# Antibody substitutions at an interface with ribosomal protein uS17

The target is uS17, a small ribosomal subunit protein from Leptonema illini. The starting antibody Fv meets its N-terminal stretch, a hydrophobic patch and a strand near its C-terminus. Every structure and outcome described here is computed, not measured.

Target sequence: MKERNKNLRIVQGRVVSDAMDKTRVILLETFYTHPKFRKIVKVSRRLKIHDERNESKKDDIVQAVETRPLSRQKRHRLFKIIQRGQI

Starting Fv: VH: DVQLQESGPSLVKPSQTLSLTCSVTGDSITSGYWSWIRKFPGNRLEYMGYVSYSGDTGYNPSLKSRISITRDTSKNQYYLDLNSVTTEDTATYYCANHLGKYWGQGTLVTVSA VL: DIVLTQSPATLSVTPGNSVSLSCRASQSVGQFLHWYQQKSHESPRLLIKYALLRASGIPSRFRGRGRGTRFRLSINSVETEDFGMYFCQQSGYDLETFGGGTKLEIK

Co-folded model of the target and the binder:
């Protein structure tokens, strides 16, 4: 409930698929400095999120928050669209 | 090129409402999150709140009883109202987009009798 | 609230020397830690986003590192234009917060 959760922990990624009803696949990117080569390395993983109103579209940058499992693969819901994709 | 510009009074009396406007050019306020941030004397920054592309708002809990952020999409402007101000609300007020790539130049608002 | 503690509060340096500024978060913010510079009479300027990535137009002498609760901003070979305030900001939670700042001043 909203009144109990004032500081929600955010995950953030780019929408890479909006093909499914009320479901988006987002790409989570993390970065680290490779200890041997001392360059920034990008690590990506995919996450399914629930988008009840089908608000987000491919290439949007979105934030999601953890929620009760809605399926085996959906444990997050859309929180904010922080940047619309171009086009 | 995205530009933000604050406007409003520079002097407000205690107990009144502080009202500011942010005019945005170069992007639509329906395409992201738009924030108010203030800087107190002594260089402390405080995130005040935002209005989203859909009109949803989020406020700093310390301000929630006094703050209102609204928008007018036809003018591409968004607004800050801060009620019942005291001298502790004296600060430079900034509008900014999410992640702070674009900031207005800031407007000093002094709260004084 | 997520408290960001910046240290030191003031750092005096001779141009040409290198410095490192610290930001510590009271809880993990993952990679959602950003660095700003603010010179006198200017708006804040985004330097580093997501702990590691320089913003567009930022010189390579600025470098960010860290993840979770401990973050650093390094400035190699400080130039006279670099003096001013430096702030960290977190966006890993709904309520964004700023650190108290580090003043970089000429020695």
């Amino acid at each position: 409930m909203k009144e109990r959760n004032k500081n929600l922990r955010i995950v953030q990624g780019r929408v890479v698929s909006d093909a499914m009803d009320k479901t988006r696949v987002i790409l989570l990117e993390t970065f680290y400095t490779h200890p041997k080569f001392r360059k920034i390395v990008k690590v990506s993983r995919r996450l399914k999120i629930h988008d009840e109103r089908n608000e987000s579209k491919k290439d949007d940058i979105v934030q999601a928050v953890e929620t009760r499992p809605l399926s085996r693969q959906k444990r997050h819901r859309l929180f904010k669209i922080i940047q619309r994709g171009q086009i | 090129d995205v530009q933000l510009q604050e406007s409003g009074p520079s002097l407000v009396k205690p107990s009144q409402t502080l009202s500011l406007t942010c005019s945005v050019t170069g992007d639509s306020i329906t395409s992201g999150y738009w924030s108010w941030i203030r800087k107190f004397p002594g260089n402390r920054l405080e995130y005040m709140g935002y209005v989203s592309y859909s009109g949803d708002t989020g406020y700093n809990p310390s301000l929630k009883s006094r703050i209102s952020i609204t928008r007018d999409t036809s003018k591409n402007q968004y607004y800050l109202d801060l009620n019942s101000v005291t001298t502790e609300d004296t600060a430079t007020y900034y509008c900014a987009n999410h992640l702070g790539k674009y900031w207005g130049q800031g407007t000093l608002v002094t709260v004084s009798a | 609230d997520i408290v960001l503690t910046q240290s030191p509060a003031t750092l005096s340096v001779t141009p040409g020397n290198s410095v490192s500024l610290s930001c510590r978060a009271s809880q993990s913010v993952g990679q959602f830690l950003h660095w700003y510079q603010q010179k006198s009479h200017e708006s804040p300027r985004l330097l580093i986003k997501y702990a590691l990535l320089r913003a567009s137009g930022i010189p390579s002498r600025f470098r960010g590192r860290g993840r979770g609760t401990r973050f650093r901003l390094s400035i190699n070979s400080v130039e006279t234009e670099d003096f001013g305030m430096y702030f960290c900001q977190q966006s890993g939670y709904d309520l964004e917060t700023f650190g108290g700042g580090t003043k970089l001043e000429i020695k």

Binder residues carry HC (heavy chain) or LC (light chain), numbered sequentially along each chain; unprefixed residues are the target's. Each trial modifies, and is compared with, the parent, meaning the best design so far.

## 1. HC Y33R, LC L52T and LC Y93F

HC Y33 lies against K80, I81 and I82, LC L52 against F31 and Y32, and LC Y93 along N7, L8 and R9. The combination is computed to be unfavorable and has no reliable placement. Arginine near K80 may cause repulsion, but no substitution is isolated.

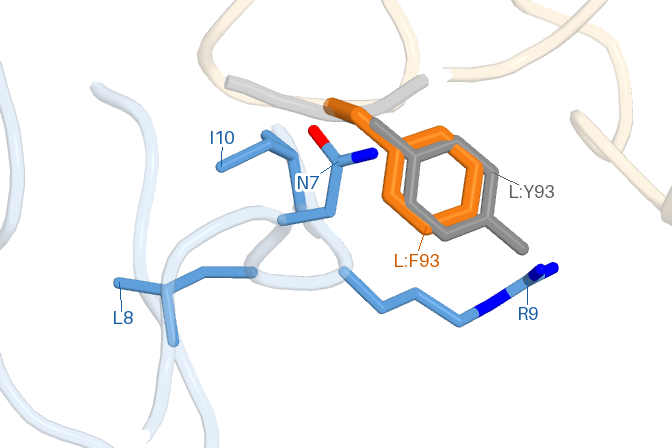
LC Y93F, overlaid on the parent's pose near N7 to I10, with the old side chain gray, the new orange and the target blue. The close-ups each come from a single predicted structure, whose polar contacts are dashed; the text goes by what most predictions agree on, which may be fewer bonds.

## 2. HC Y53R, LC Y93N and LC D94N

HC Y53 contacts I81. Next to LC Y93 in CDR-L3, LC D94 pairs backbones with L8, touches F79 and forms a salt bridge with K80. These substitutions are expected to hurt, and the binding geometry becomes uncertain. Removing the acid facing K80 may contribute.

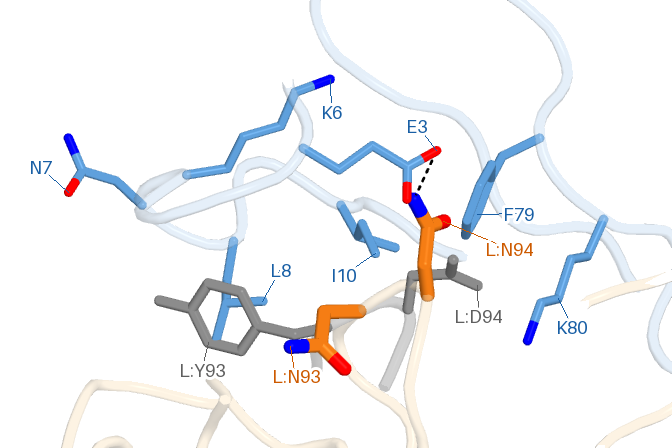
LC D94N and LC Y93N near N7, L8, F79 and K80.

## 3. HC S54R and LC Y50S

HC S54 has no lasting target contact, while LC Y50 hydrogen-bonds to Q12. The computed result is essentially unchanged. HC R54 forms a salt bridge with E55 but approaches the target's positive R53, and LC S50 only grazes F31, losing the Q12 bond. Gains and losses may cancel, and the parent stays.

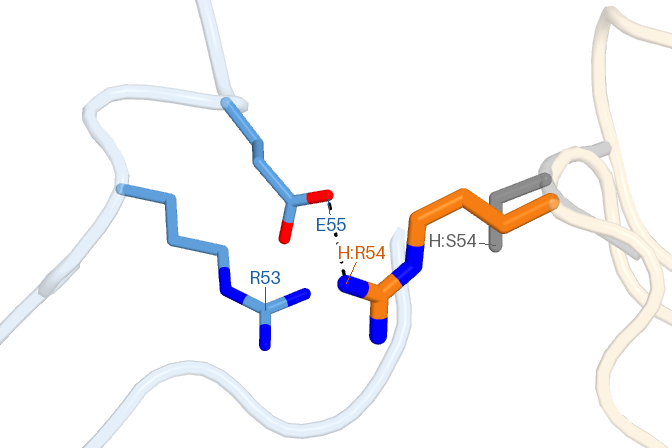
HC S54R beside the target's R53 and E55.

## 4. LC Y93H

This trial changes only the tyrosine lying along N7 to R9. Histidine is computed to be unfavorable and yields no dependable pose. Its smaller, more polar ring probably covers this stretch less well.

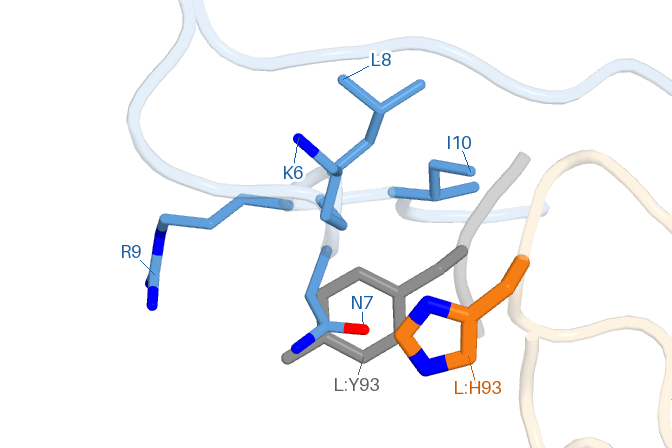
LC Y93H beside K6 to I10.

## 5. LC G30H and LC G92S

LC G30 brushes R9, and LC G92 makes a backbone hydrogen bond with I10. The pair is expected to hurt, leaving the complex poorly defined. Added side chains may crowd a close backbone approach, though either could be responsible.

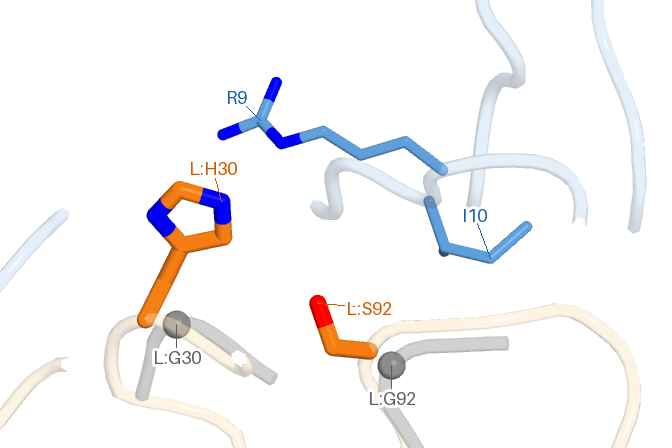
LC G92S and LC G30H near R9 and I10.

## 6. LC Y93I

Isoleucine replaces the CDR-L3 tyrosine covering N7 to R9. It is computed to be unfavorable, with no trustworthy placement. Hydrophobicity alone apparently cannot replace the broad, flat phenol ring.

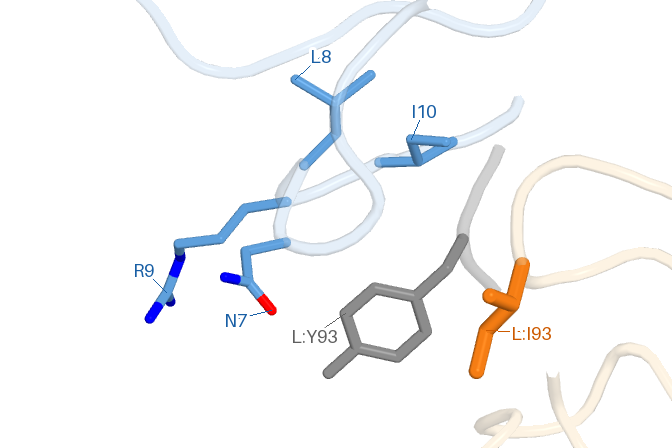
LC Y93I beside N7 to I10.

## 7. HC S31Y and LC S28G

HC S31 makes no persistent contact, and LC S28 only skims R9. The computed effect is neutral, so neither substitution is kept. HC Y31 finds no stable partner and LC G28 still skims R9, leaving the contacts much as before.

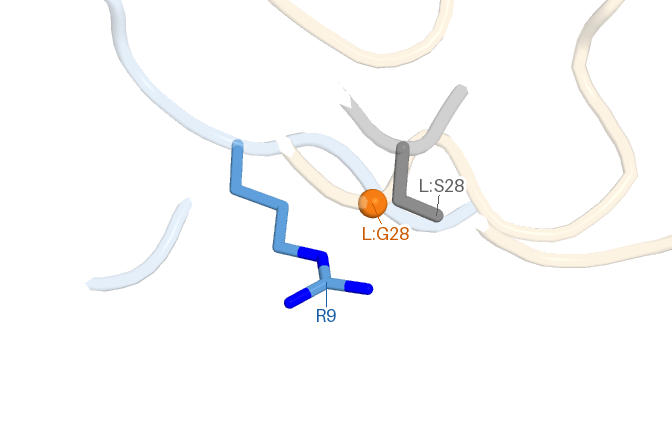
LC S28G near R9.

## 8. HC H98Y and LC Y93R

HC H98, in CDR-H3, rests on I82, and LC Y93 on N7 to R9. Replacing both is expected to hurt, and no clear pose emerges. Losing LC Y93 may suffice, as in trials 4 and 6, and arginine would also put positive charge beside R9.

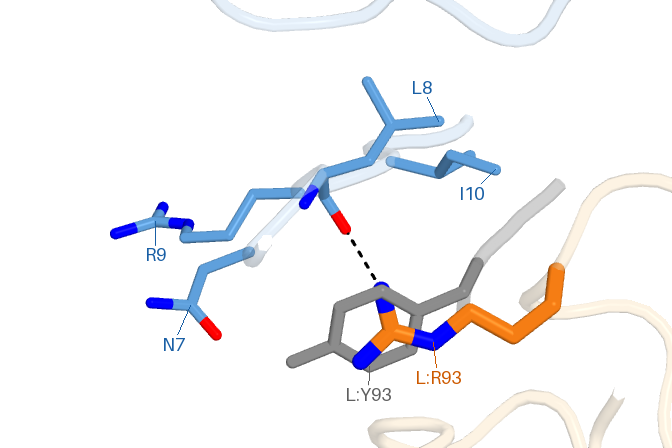
LC Y93R beside N7 to I10.

## 9. HC Y33G, LC L53F and LC G92K

HC Y33 covers K80 to I82, LC L53 touches F31 and I40, and LC G92 pairs with I10. The set is computed to be unfavorable and cannot be placed with confidence. Lost packing at HC 33 and crowding at either LC position are all plausible causes.

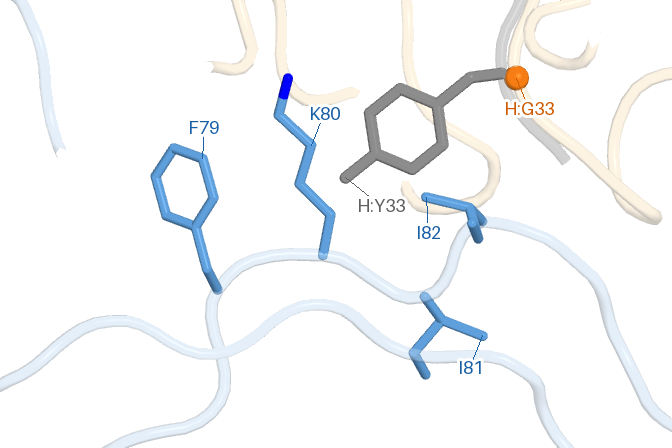
HC Y33G, overlaid on the parent's pose near F79 to I82.

## 10. HC S31N and HC Y53T

HC S31, in CDR-H1, has no regular partner, while HC Y53, in CDR-H2, leans on I81. This pair is computed to be strongly favorable and is carried into the new parent. HC N31 lies against R84 and pairs with its backbone. HC T53 hydrogen-bonds to the I81 backbone and contacts I81 and I82. The compact threonine may let both loops approach the strand more closely.

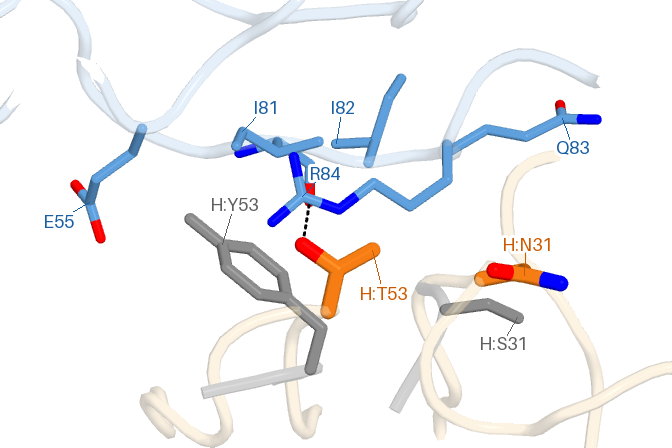
HC Y53T and HC S31N beside I81 to R84.

## 11. HC S52K and LC F32W

HC S52 lacks a consistent contact, and LC F32 sits on Q12. The substitutions are expected to hurt. HC K52 bonds to the F79 backbone and LC W32 touches V11 and Q12, but hydrogen bonds from HC N31 to R84, HC Y50 to K80 and HC T53 to I81 disappear. The long lysine may displace the heavy chain.

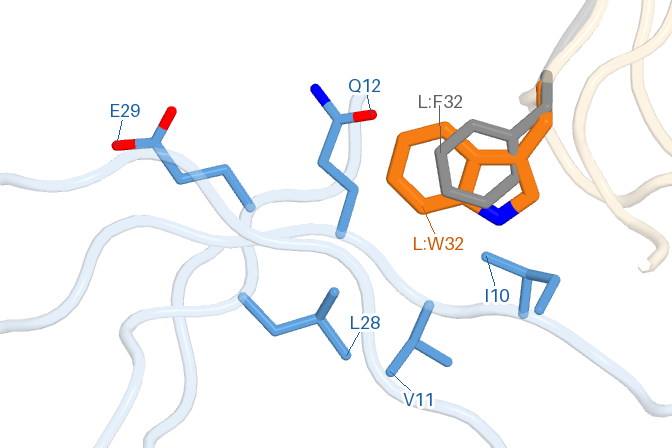
LC F32W near I10, V11 and Q12.

## 12. HC S52Y and HC H98I

The unengaged HC S52 changes together with HC H98, which contacts I82. The result is computed to be strongly unfavorable. HC I98 still touches I82 and HC Y52 meets K80 and I81, yet the same hydrogen bonds as in trial 11 are lost. This recurrence suggests that bulk at HC 52 pushes the loops off the strand.

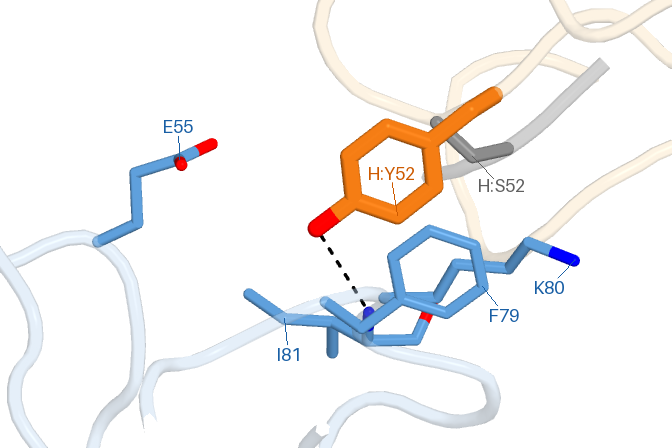
HC S52Y near F79, K80 and I81.

## 13. HC S52F and LC L52F

Phenylalanine replaces both the free HC S52 and LC L52, which rests on F31 and Y32. This is expected to hurt greatly, and the pose becomes unreliable. Crowding at HC 52 again fits, although the LC substitution may contribute.

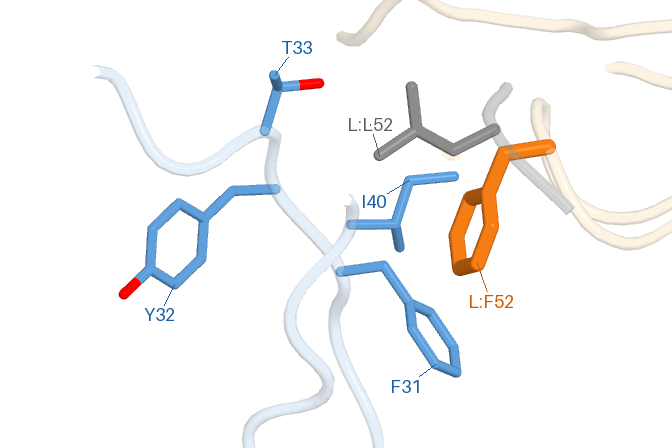
LC L52F near F31, Y32, T33 and I40.

## 14. HC G32S, HC S52D and HC L99G

HC G32 lightly touches I82, while HC S52 and HC L99 have no sustained contacts. The set is computed to be favorable, and all three substitutions enter the parent. HC S32 contacts Q83, HC D52 forms a salt bridge with K80, and the HC N31 backbone gains a bond to Q83. HC G99 stays unengaged. A short acid plausibly complements K80 without crowding, though its share is not isolated.

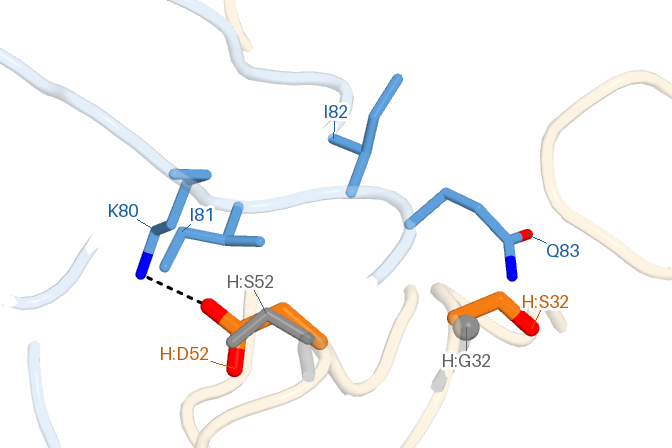
HC G32S and HC S52D beside K80 to Q83.

## 15. HC T53Y

This reversion removes the threonine that bonds to the I81 backbone and touches I81 and I82. It is expected to hurt. Tyrosine bonds to E55 and contacts I81 and R84, and LC D94 regains its K80 salt bridge. However, the I81 backbone bond is lost, along with the links from HC N31 to Q83 and HC D52 to K80. Threonine evidently contributes in its own right, probably by fitting close to the strand.

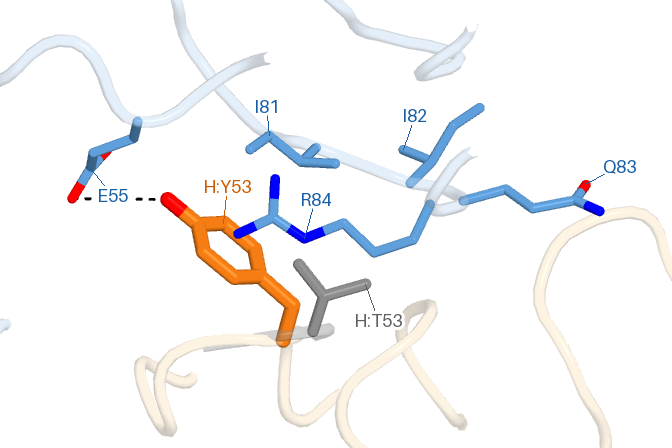
HC T53Y near E55 and I81 to R84.

## 16. HC Y33E

In the parent, HC Y33 contacts K80 and I82 and pairs with the I82 backbone. Glutamate is computed to be favorable and is retained. It preserves the I82 contacts and forms a salt bridge with K80. HC D52 switches from K80 to R4, HC D56 bonds to the K2 backbone, and HC S32 bonds to Q83. The added acid appears to free HC D52 to engage the basic N-terminus.

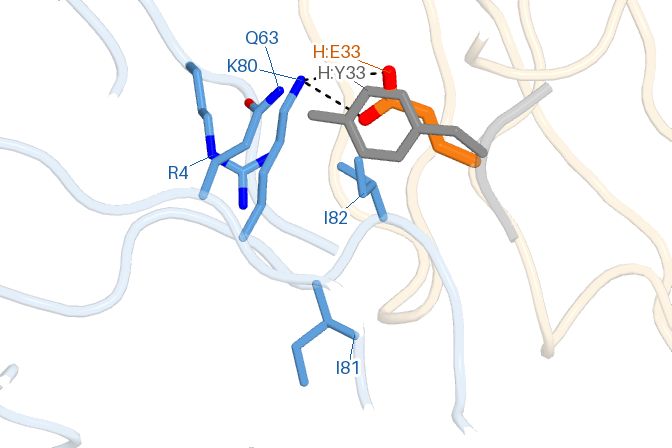
HC Y33E near R4, K80, I81 and I82.

## 17. HC N31G and HC D56R

HC N31 engages Q83 and R84, while HC D56 bonds to the K2 backbone and forms a salt bridge with R4. The computed outcome is about level, and the parent stands. HC G31 keeps the R84 backbone pairing, and HC R56 trades the N-terminal contacts for a salt bridge with E55. HC T53 gains backbone pairing with I81, perhaps helping offset bonds lost to K2, K80 and Q83.

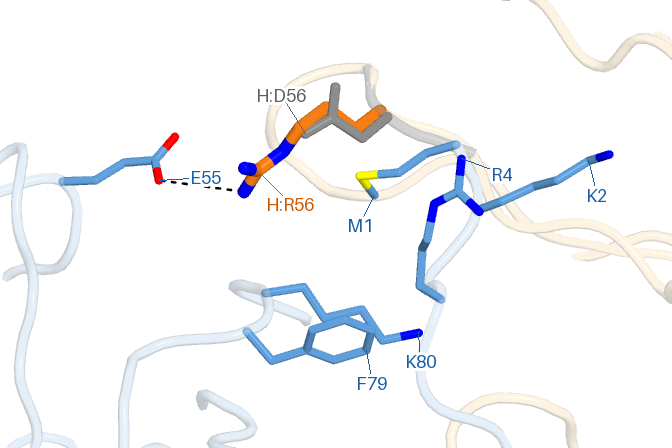
HC D56R near K2, R4 and E55.

## 18. HC T30R and LC E96H

HC T30 only grazes R84, and LC E96 has no stable partner. The pair is expected to help and is adopted. HC R30 remains marginal and LC H96 unengaged, although LC S28 now bonds to R9 and LC L95 touches N7. The substituted residues' own contacts do not explain the gain.

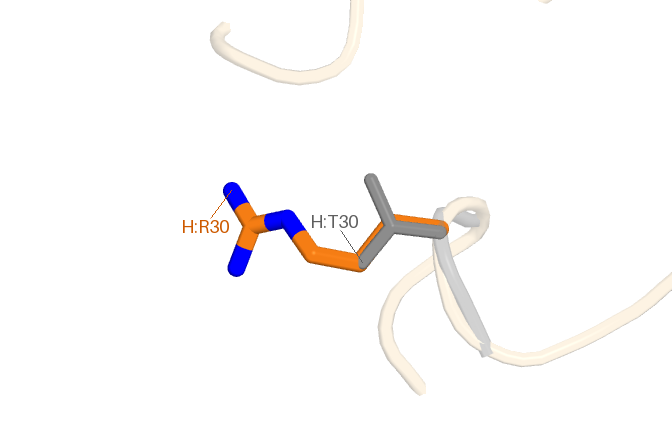
HC T30R, with no target residue close enough to draw.

## The best design and what the predictions favor

The trial 18 design is the best overall, computed to be far more favorable than the start, with a confidently modelled interface. It carries HC T30R, S31N, G32S, Y33E, S52D, Y53T and L99G, plus LC E96H.

Final Fv: VH: DVQLQESGPSLVKPSQTLSLTCSVTGDSIRNSEWSWIRKFPGNRLEYMGYVDTSGDTGYNPSLKSRISITRDTSKNQYYLDLNSVTTEDTATYYCANHGGKYWGQGTLVTVSA VL: DIVLTQSPATLSVTPGNSVSLSCRASQSVGQFLHWYQQKSHESPRLLIKYALLRASGIPSRFRGRGRGTRFRLSINSVETEDFGMYFCQQSGYDLHTFGGGTKLEIK

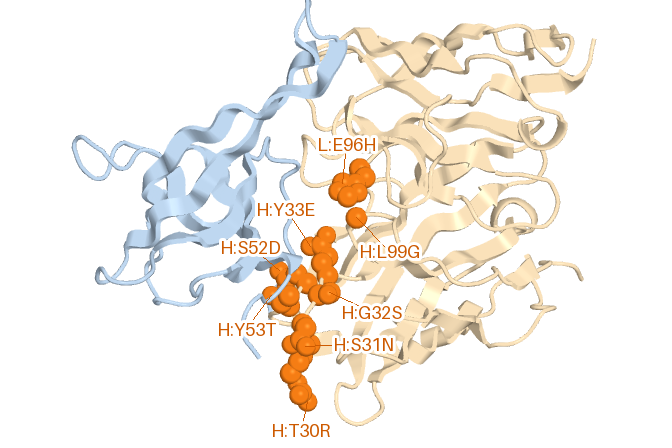
The final complex, with the target pale blue, the binder pale orange and substituted side chains as orange spheres.

The predictions favor close backbone contact supported by well-placed acids. Along K80 to R84, they prefer glutamate at HC 33 and a small hydrogen-bonding threonine at HC 53, with HC 31 pairing through its backbone. Aspartate at HC 52 and LC 94 complements R4 and K80, while HC 56 tolerated a charge reversal in combination.

On the light chain, the favored arrangement keeps LC Y93 along N7 to R9, LC G92 against I10, and leucines at LC 52 and 53 on the F31, Y32 and I40 patch. Replacing LC Y93 is disfavored even alone. Evidence from combined substitutions also argues against large side chains at HC 52 and any side chain at LC 92.